Designing an antibody Fv against bacterial S23 ribosomal protein

An arginine near the end of a helix stands out in this site on the bacterial S23 ribosomal protein, because both chains of the starting antibody Fv converge on it. All structures and binding outcomes described here are computed, and none is measured.

Target sequence: MLENIHHNIAKGSWFEKDLCEQMGNVGSEVGRAVNWQKKGNAAQQEKALDRAFDLLDLTMSDSRWQKSARLKEICRVRELLADVFYGENQYHDSPAGLEKYFYQFALMARLSK

Starting Fv: VH: QVQLQESGAGLVKPSETLSLTCGVAGGSISDYPWSWIRQPPGKGLEWIGEIIQGGRTVYNPSLKSRVTISVDTSKSQFSLKLSSVTAADTAVYYCARNLGENIYDGALAYWGQGTLVTVSS VL: DIQMTQSPSILSASVGDRVTITCRASQSVLENLAWYQQKPGKAPTLVIYDIFVLHSGVPSRFSGTESGTEFTLTISSLQPDDFATYYCQQYISVPWTFGQGTKLEIK

This is the structural model for those sequences.
């Protein structure tokens, strides 16, 4: 009972965030992954990426974005993230470039407060 | 290692402006976010706001209407002004640097020693 | 605003004890949680960031963990230098907020 209440509150608070906040938080995990990659710690890098993908999946499940062009954009960002870290990097993006992309959402969320 | 030190008047009259400066040594002031934090005597910590790369500022909404944070890169200093002060603004004021250059790295890794500002007639 | 609630407010313990301080966030803070130590008359010092990563120079007897929506700071074998007030802090959403503090006192 109590554990389910805490779990539901955590999930509920995610869906109270606007898109800039959600994507900025994904950026926090991508930034951690980039830092661990620079330090050569593959285990911590993978954990940070797993959390980033989980957050993107939560954002894709948010009903506010599912019937709009925003879902298409979120799916594309997920594809780019996977390609840069696990794929052939066919778009020649970089981990730092993706971190900079997510930074703009975090900045907008922070400035709107 | 970076070192921070607060300075300014320790006594401010009600309705006037509290003004503090943080001197920064041992690092580049323009590469990091910098914060002001306050602690009323015997109480907890309150984040006032920050100045980030490019001179942009982010303030605690509870104080936003009264707060100005600015930076002077040539002097390696950043400052706090808090207008229209009352006794409730009496606190130890700290400046601090974020852990990392990205705004995601918002843990406060380096703190000044703190300066008590008393608001009294 | 994300409210950070610490418990206990005061903790009495002896040198050598294992102590645990908890912090609960009112919303998810992801990995963006830090712990600070503050001694009387001194500025806070960073102990742990990103839930469990020790800041440079912090002894290995300090550790951080997460359980559901609660975060813990543990000192495995309390030393005299560890008697202080401890604060948690979230840095995911503006305004950044701190817990109200836990004073760790000698018994």

Antibody residues are marked HC or LC, for heavy or light chain, and numbered sequentially along each. Unmarked residues belong to the target. The arginine, R110, forms a salt bridge with HC E50 and is surrounded by HC V58, HC I103, LC V94 and LC W96. Nearby, HC Y104 lies across G27, S28, Y103 and A106, while LC D50 and LC E31 pair with R32 and R51, respectively. Each design is compared with its parent, the best so far.

HC E50→Q/V58→D, in CDR-H2, ranks worse than the start. The changes neutralize the salt-bridge partner of R110 and put a carboxylate where valine leaned on it. Moving the charge apparently does not compensate, though the model finds no reliable placement for this design.

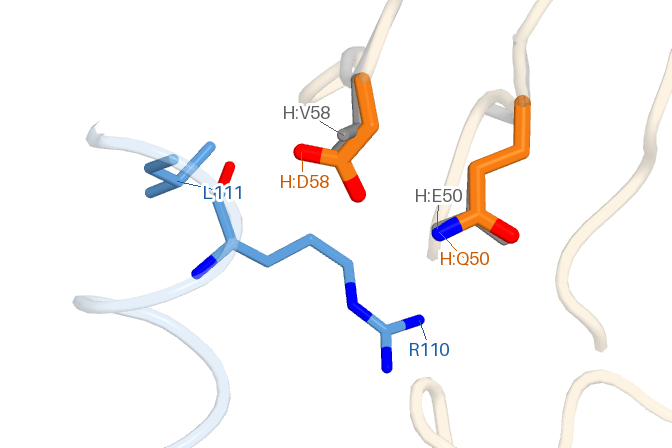
HC E50→Q/V58→D is overlaid on the parent's pose near R110 and L111, with old side chains gray, new ones orange and target residues blue. Throughout, dashed lines are the polar contacts of just the one model drawn; only those that persist from model to model count as bonds in the text.

With HC Y104→F/LC E31→A, predicted binding is reduced. The CDR-H3 ring over G27 and S28 loses only its hydroxyl, while CDR-L1 gives up the acid that pairs with R51. The resulting pose is uncertain, and the two effects cannot be separated here.

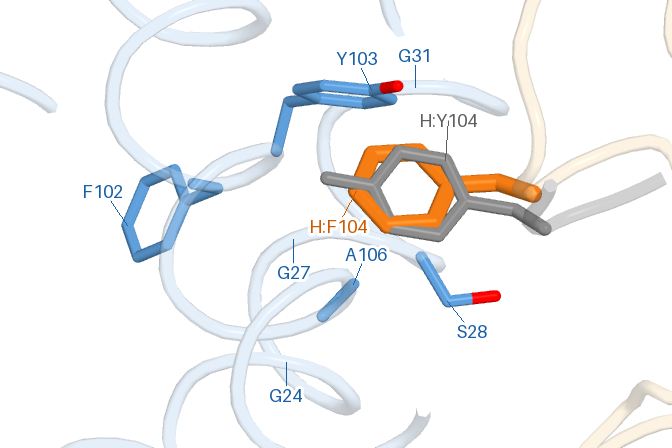
HC Y104→F is shown among G27, S28, F102, Y103 and A106.

HC Y104→Q/LC L30→Y is predicted to be damaging. A flexible amide replaces the ring against Y103 and A106, and a bulkier aromatic replaces the leucine touching N25 and L55. Either could spoil the fit, but no dependable structure shows which.

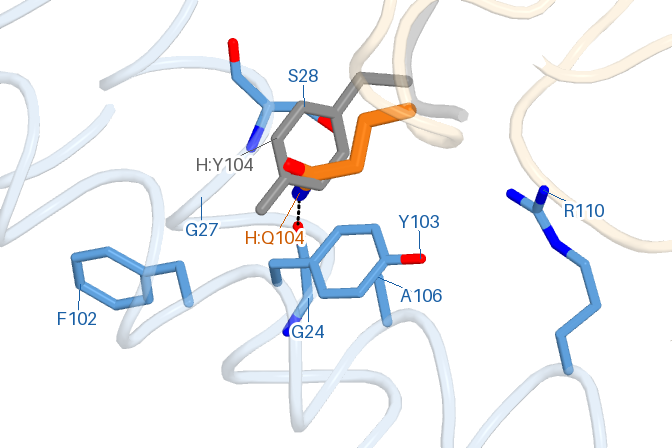
HC Y104→Q appears with G27, S28, Y103, A106 and R110.

HC I103→L/LC E31→Y ranks far better and becomes the parent. In CDR-H3, leucine keeps the isoleucine's contacts, including the backbone hydrogen bond to R110, and also reaches L107. LC Y31 trades the R51 salt bridge for packing against I5 and R51, a hydrogen bond to E3 and a backbone hydrogen bond to R32. Its neighbor LC L30 exchanges L55 for I5. Removing an acid from beside E29 plausibly relieves repulsion, though either change may contribute.

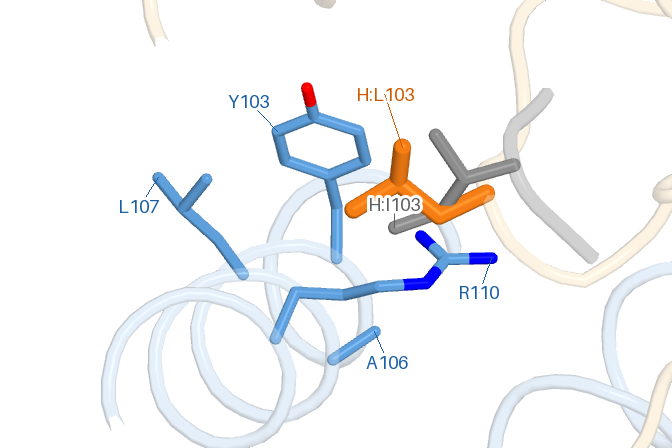
HC I103→L is shown beside Y103, A106, L107 and R110.

For LC L30→H/Y31→D, predicted binding is much weaker. Histidine is a more polar partner for I5 and I9 than leucine, and aspartate brings negative charge back toward E29. Both may suit this patch poorly, but the model cannot settle on a pose.

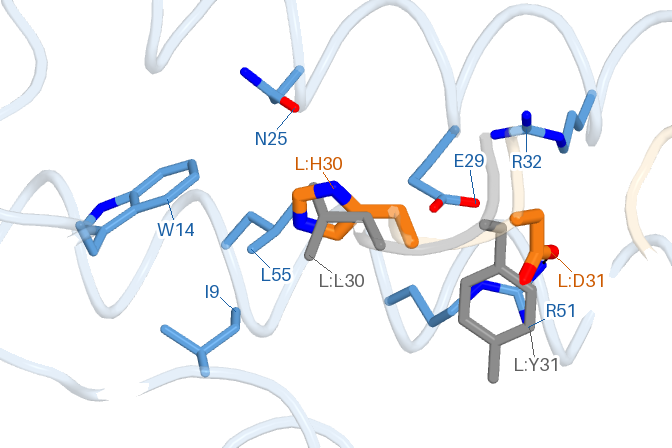
LC L30→H/Y31→D is drawn with I9, N25, E29, R32 and R51.

LC Y31→D alone ranks worse. Aspartate forms salt bridges with R32 and R51, but it sits close to E29, the tyrosine's contacts with E3 and I5 disappear, and LC L30 returns from I5 to L55. A neutral ring seems to serve this mixed-charge surface better than an acid does. The drop is smaller than in the previous design, suggesting that histidine carries its own cost.

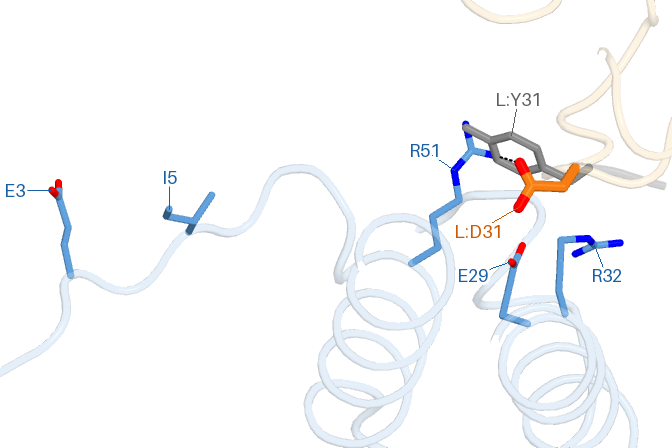
LC Y31→D is seen among E3, I5, E29, R32 and R51.

By the model, LC L30→S/N32→H is much less likely to bind. Serine is probably too small to cover I5 and I9, and histidine may not reproduce the asparagine's hydrogen bonds to S28 and R32. No convincing complex emerges to check either idea.

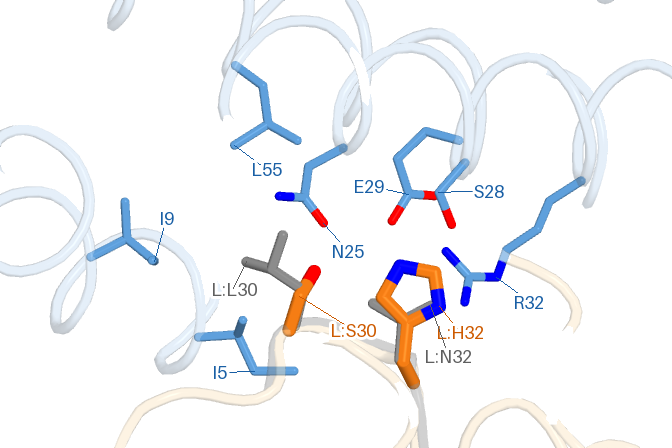
LC L30→S/N32→H is overlaid on the parent's pose near I5, I9, S28 and R32.

HC Q53→M/LC N32→L ranks far worse. Both changes replace a hydrogen-bonding amide with a nonpolar side chain, one facing Y103 from CDR-H2 and the other facing S28 and R32. Leaving those partners unsatisfied is a likely cost, although the new arrangement is unresolved.

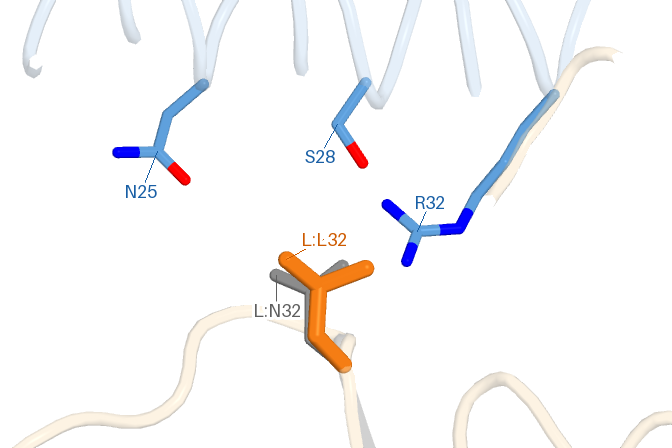
LC N32→L is placed on the parent's pose beside N25, S28 and R32.

HC D105→P is predicted to be advantageous and is carried forward. This CDR-H3 aspartate has no stable target contact, whereas proline rests against R110. The neighbors adjust: HC Y104 gains packing with E99 and hydrogen bonds to the backbone of E99 and Y103, while HC L103 lets go of A106, L107 and its backbone bond to R110. Proline restricts the backbone, so the benefit may come from loop shape as well as direct contact.

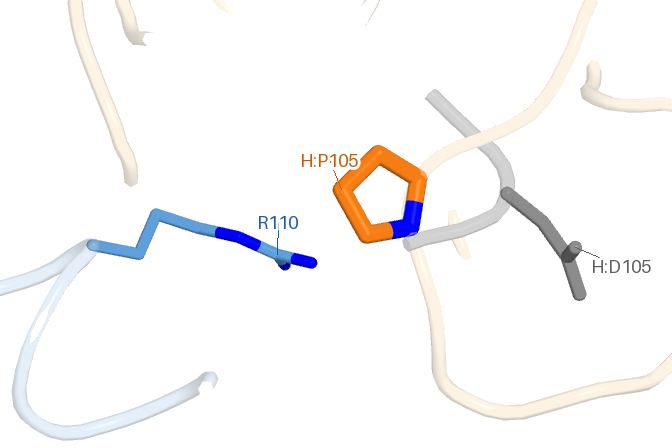
HC D105→P is shown next to R110.

With HC P105→D/LC D50→Y, predicted binding is greatly reduced. The design undoes the proline and removes the CDR-L2 salt bridge to R32, and the Fv no longer docks reliably. The reversal presumably explains part of the loss, so the tyrosine's share is unclear.

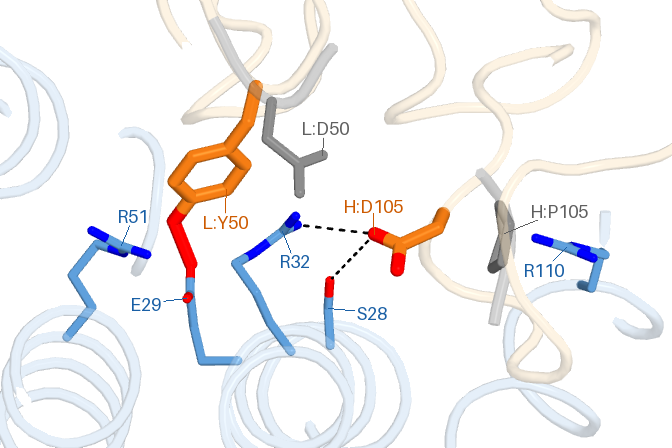
HC P105→D/LC D50→Y appears with S28, E29, R32, R51 and R110.

LC N32→V is predicted to be severely damaging. In this parent the asparagine hydrogen-bonds to R32, which valine's side chain cannot do. There is no trustworthy pose, but together with the histidine and leucine designs, the result suggests a need for a compact amide here.

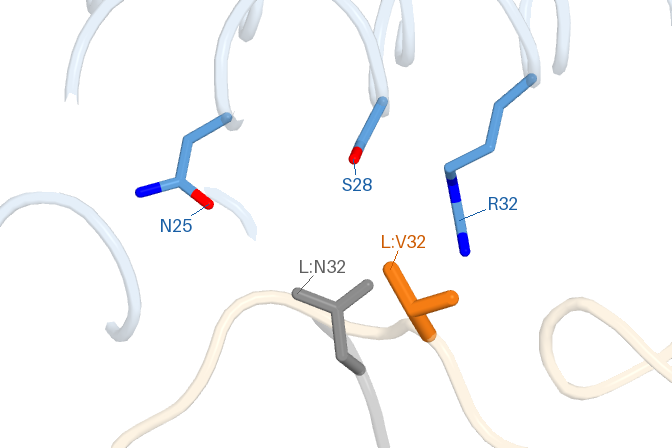
LC N32→V is drawn beside N25, S28 and R32.

LC W96→E, in CDR-L3, ranks better and joins the parent. Tryptophan only grazes R110, while glutamate forms a salt bridge with it, adding to the one from HC E50. That pairing apparently outweighs a lost hydrogen bond between LC S93 and K113. Unlike the acids at LC 31, this one shows no close approach to a target carboxylate.

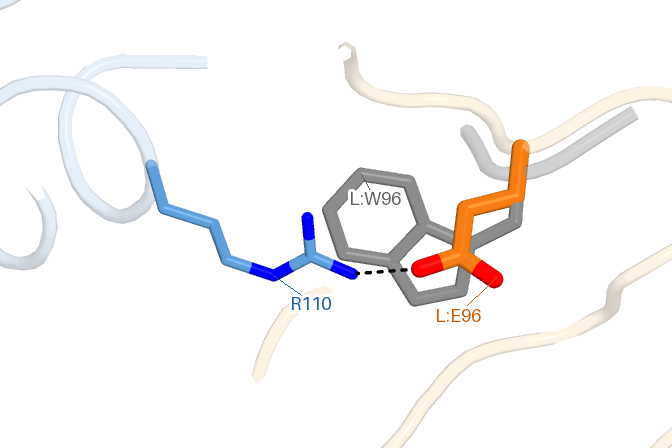
LC W96→E is shown with R110.

Predicted binding is much weaker for LC L30→W/Y91→V. Tryptophan lies against L55 in place of the leucine's I9 and N25, and valine loses the tyrosine's glancing contacts with R32 and R110. LC I92 gains a backbone hydrogen bond to R110, but HC R56 comes away from L111. Effects on both chains hint that the whole Fv sits differently.

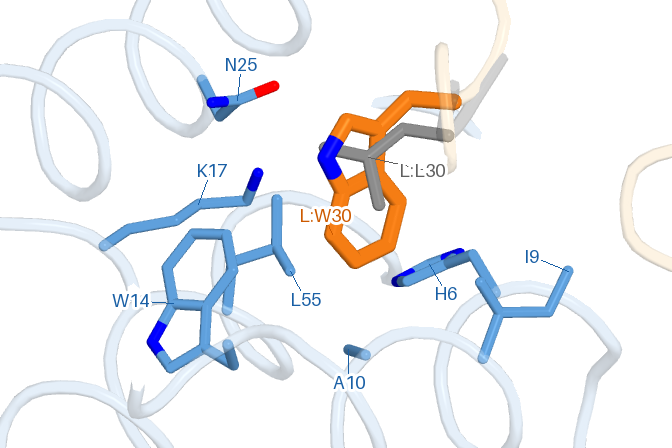
LC L30→W is seen among I9, W14, N25 and L55.

HC V58→Y ranks far worse. The valine fits against R110, and a large ring may crowd this already enclosed arginine. That remains an inference, since the model gives no clear binding mode.

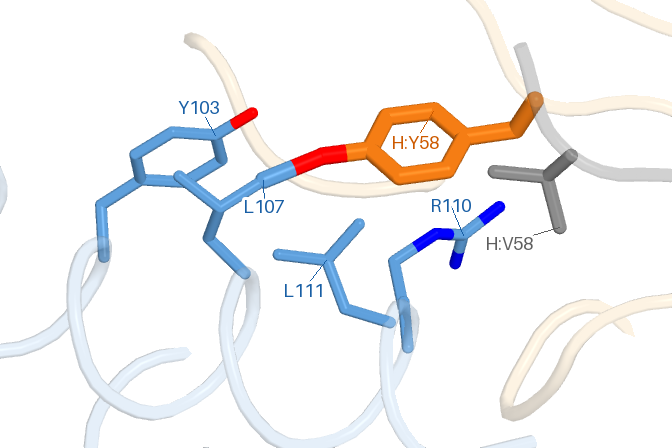
HC V58→Y appears near Y103, L107, R110 and L111.

HC Y104→V/LC V94→Q is much less likely to bind, by the model. The parent's tyrosine now spans G27, S28, G31, E99, F102, Y103 and A106, more surface than valine could cover, and glutamine replaces a compact contact with R110 and K113. With no settled pose, neither change can be singled out.

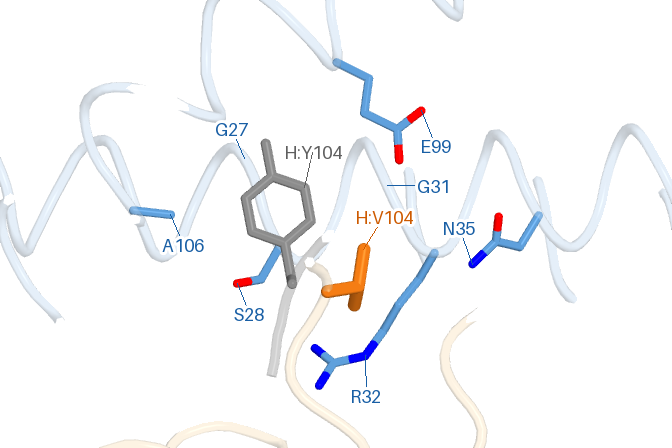
HC Y104→V is drawn with G27, S28, G31, E99 and A106.

With HC Y104→T, predicted binding is reduced. Threonine merely brushes G27 and S28, losing the ring's broad packing and the hydrogen bonds to the target backbone. HC E101 also parts from N35 and K39, and HC N102 stops packing against G31, although LC Y31 picks up H6. The ring therefore seems to position the surrounding loop too.

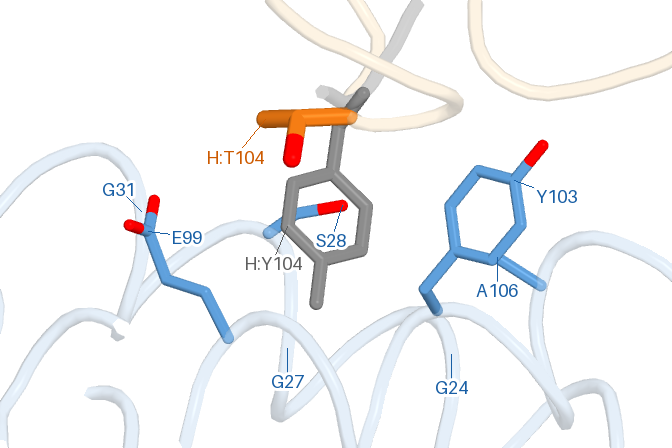
HC Y104→T is shown among G27, S28, G31, E99 and Y103.

HC Y104→F/LC I92→V ranks better and is kept. Phenylalanine preserves the ring's packing without the hydrogen bonds to the backbone of G27, E99 and Y103, so these appear dispensable. LC V92 skims N25 just as isoleucine does, and HC L103 loses a contact with K100. These contacts do not explain the gain. The earlier loss with phenylalanine may reflect its companion, LC E31→A, or the different parent.

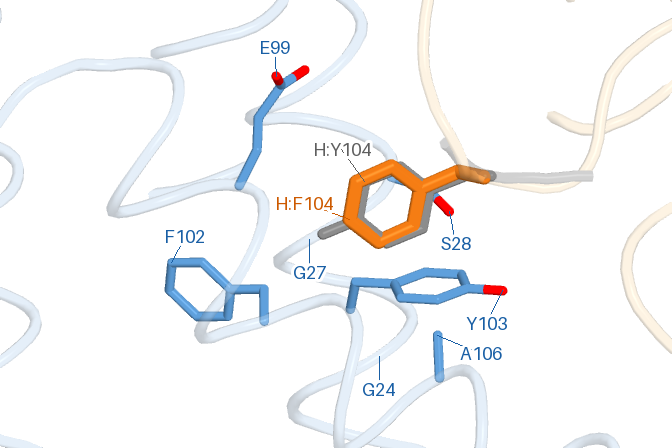
HC Y104→F is seen with G27, S28, E99, F102, Y103 and A106.

This design is the best overall. It carries HC I103→L/Y104→F/D105→P and LC E31→Y/I92→V/W96→E, ranks far better than the start, and has a confidently predicted interface.

Final Fv: VH: QVQLQESGAGLVKPSETLSLTCGVAGGSISDYPWSWIRQPPGKGLEWIGEIIQGGRTVYNPSLKSRVTISVDTSKSQFSLKLSSVTAADTAVYYCARNLGENLFPGALAYWGQGTLVTVSS VL: DIQMTQSPSILSASVGDRVTITCRASQSVLYNLAWYQQKPGKAPTLVIYDIFVLHSGVPSRFSGTESGTEFTLTISSLQPDDFATYYCQQYVSVPETFGQGTKLEIK

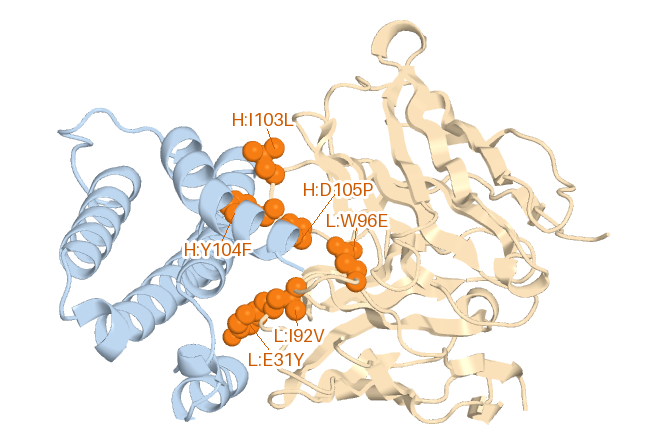
The final complex shows the target in pale blue and the Fv in pale orange, with side chains that differ from the start as orange spheres.

The predictions favor a binder that holds three areas. At R110, they favor acids at HC 50 and LC 96, with compact nonpolar support from HC V58, HC P105 and LC V94. Between G27, G31 and Y103, where the glycines presumably leave room for a ring, they favor an aromatic at HC 104, with no hydroxyl required, in a loop that also brings HC E101 to K39. Around R32 and I5, they favor leucine at LC 30, tyrosine at LC 31, asparagine at LC 32 and aspartate at LC 50.

The clearest things to avoid, by the model, are an acid at LC 31 near E29, a nonpolar side chain at LC 32, a small one at HC 104 and a bulky one at HC 58. The preferences at HC 50, LC 30, LC 50 and LC 94 are less certain, because those positions are only ever changed alongside another.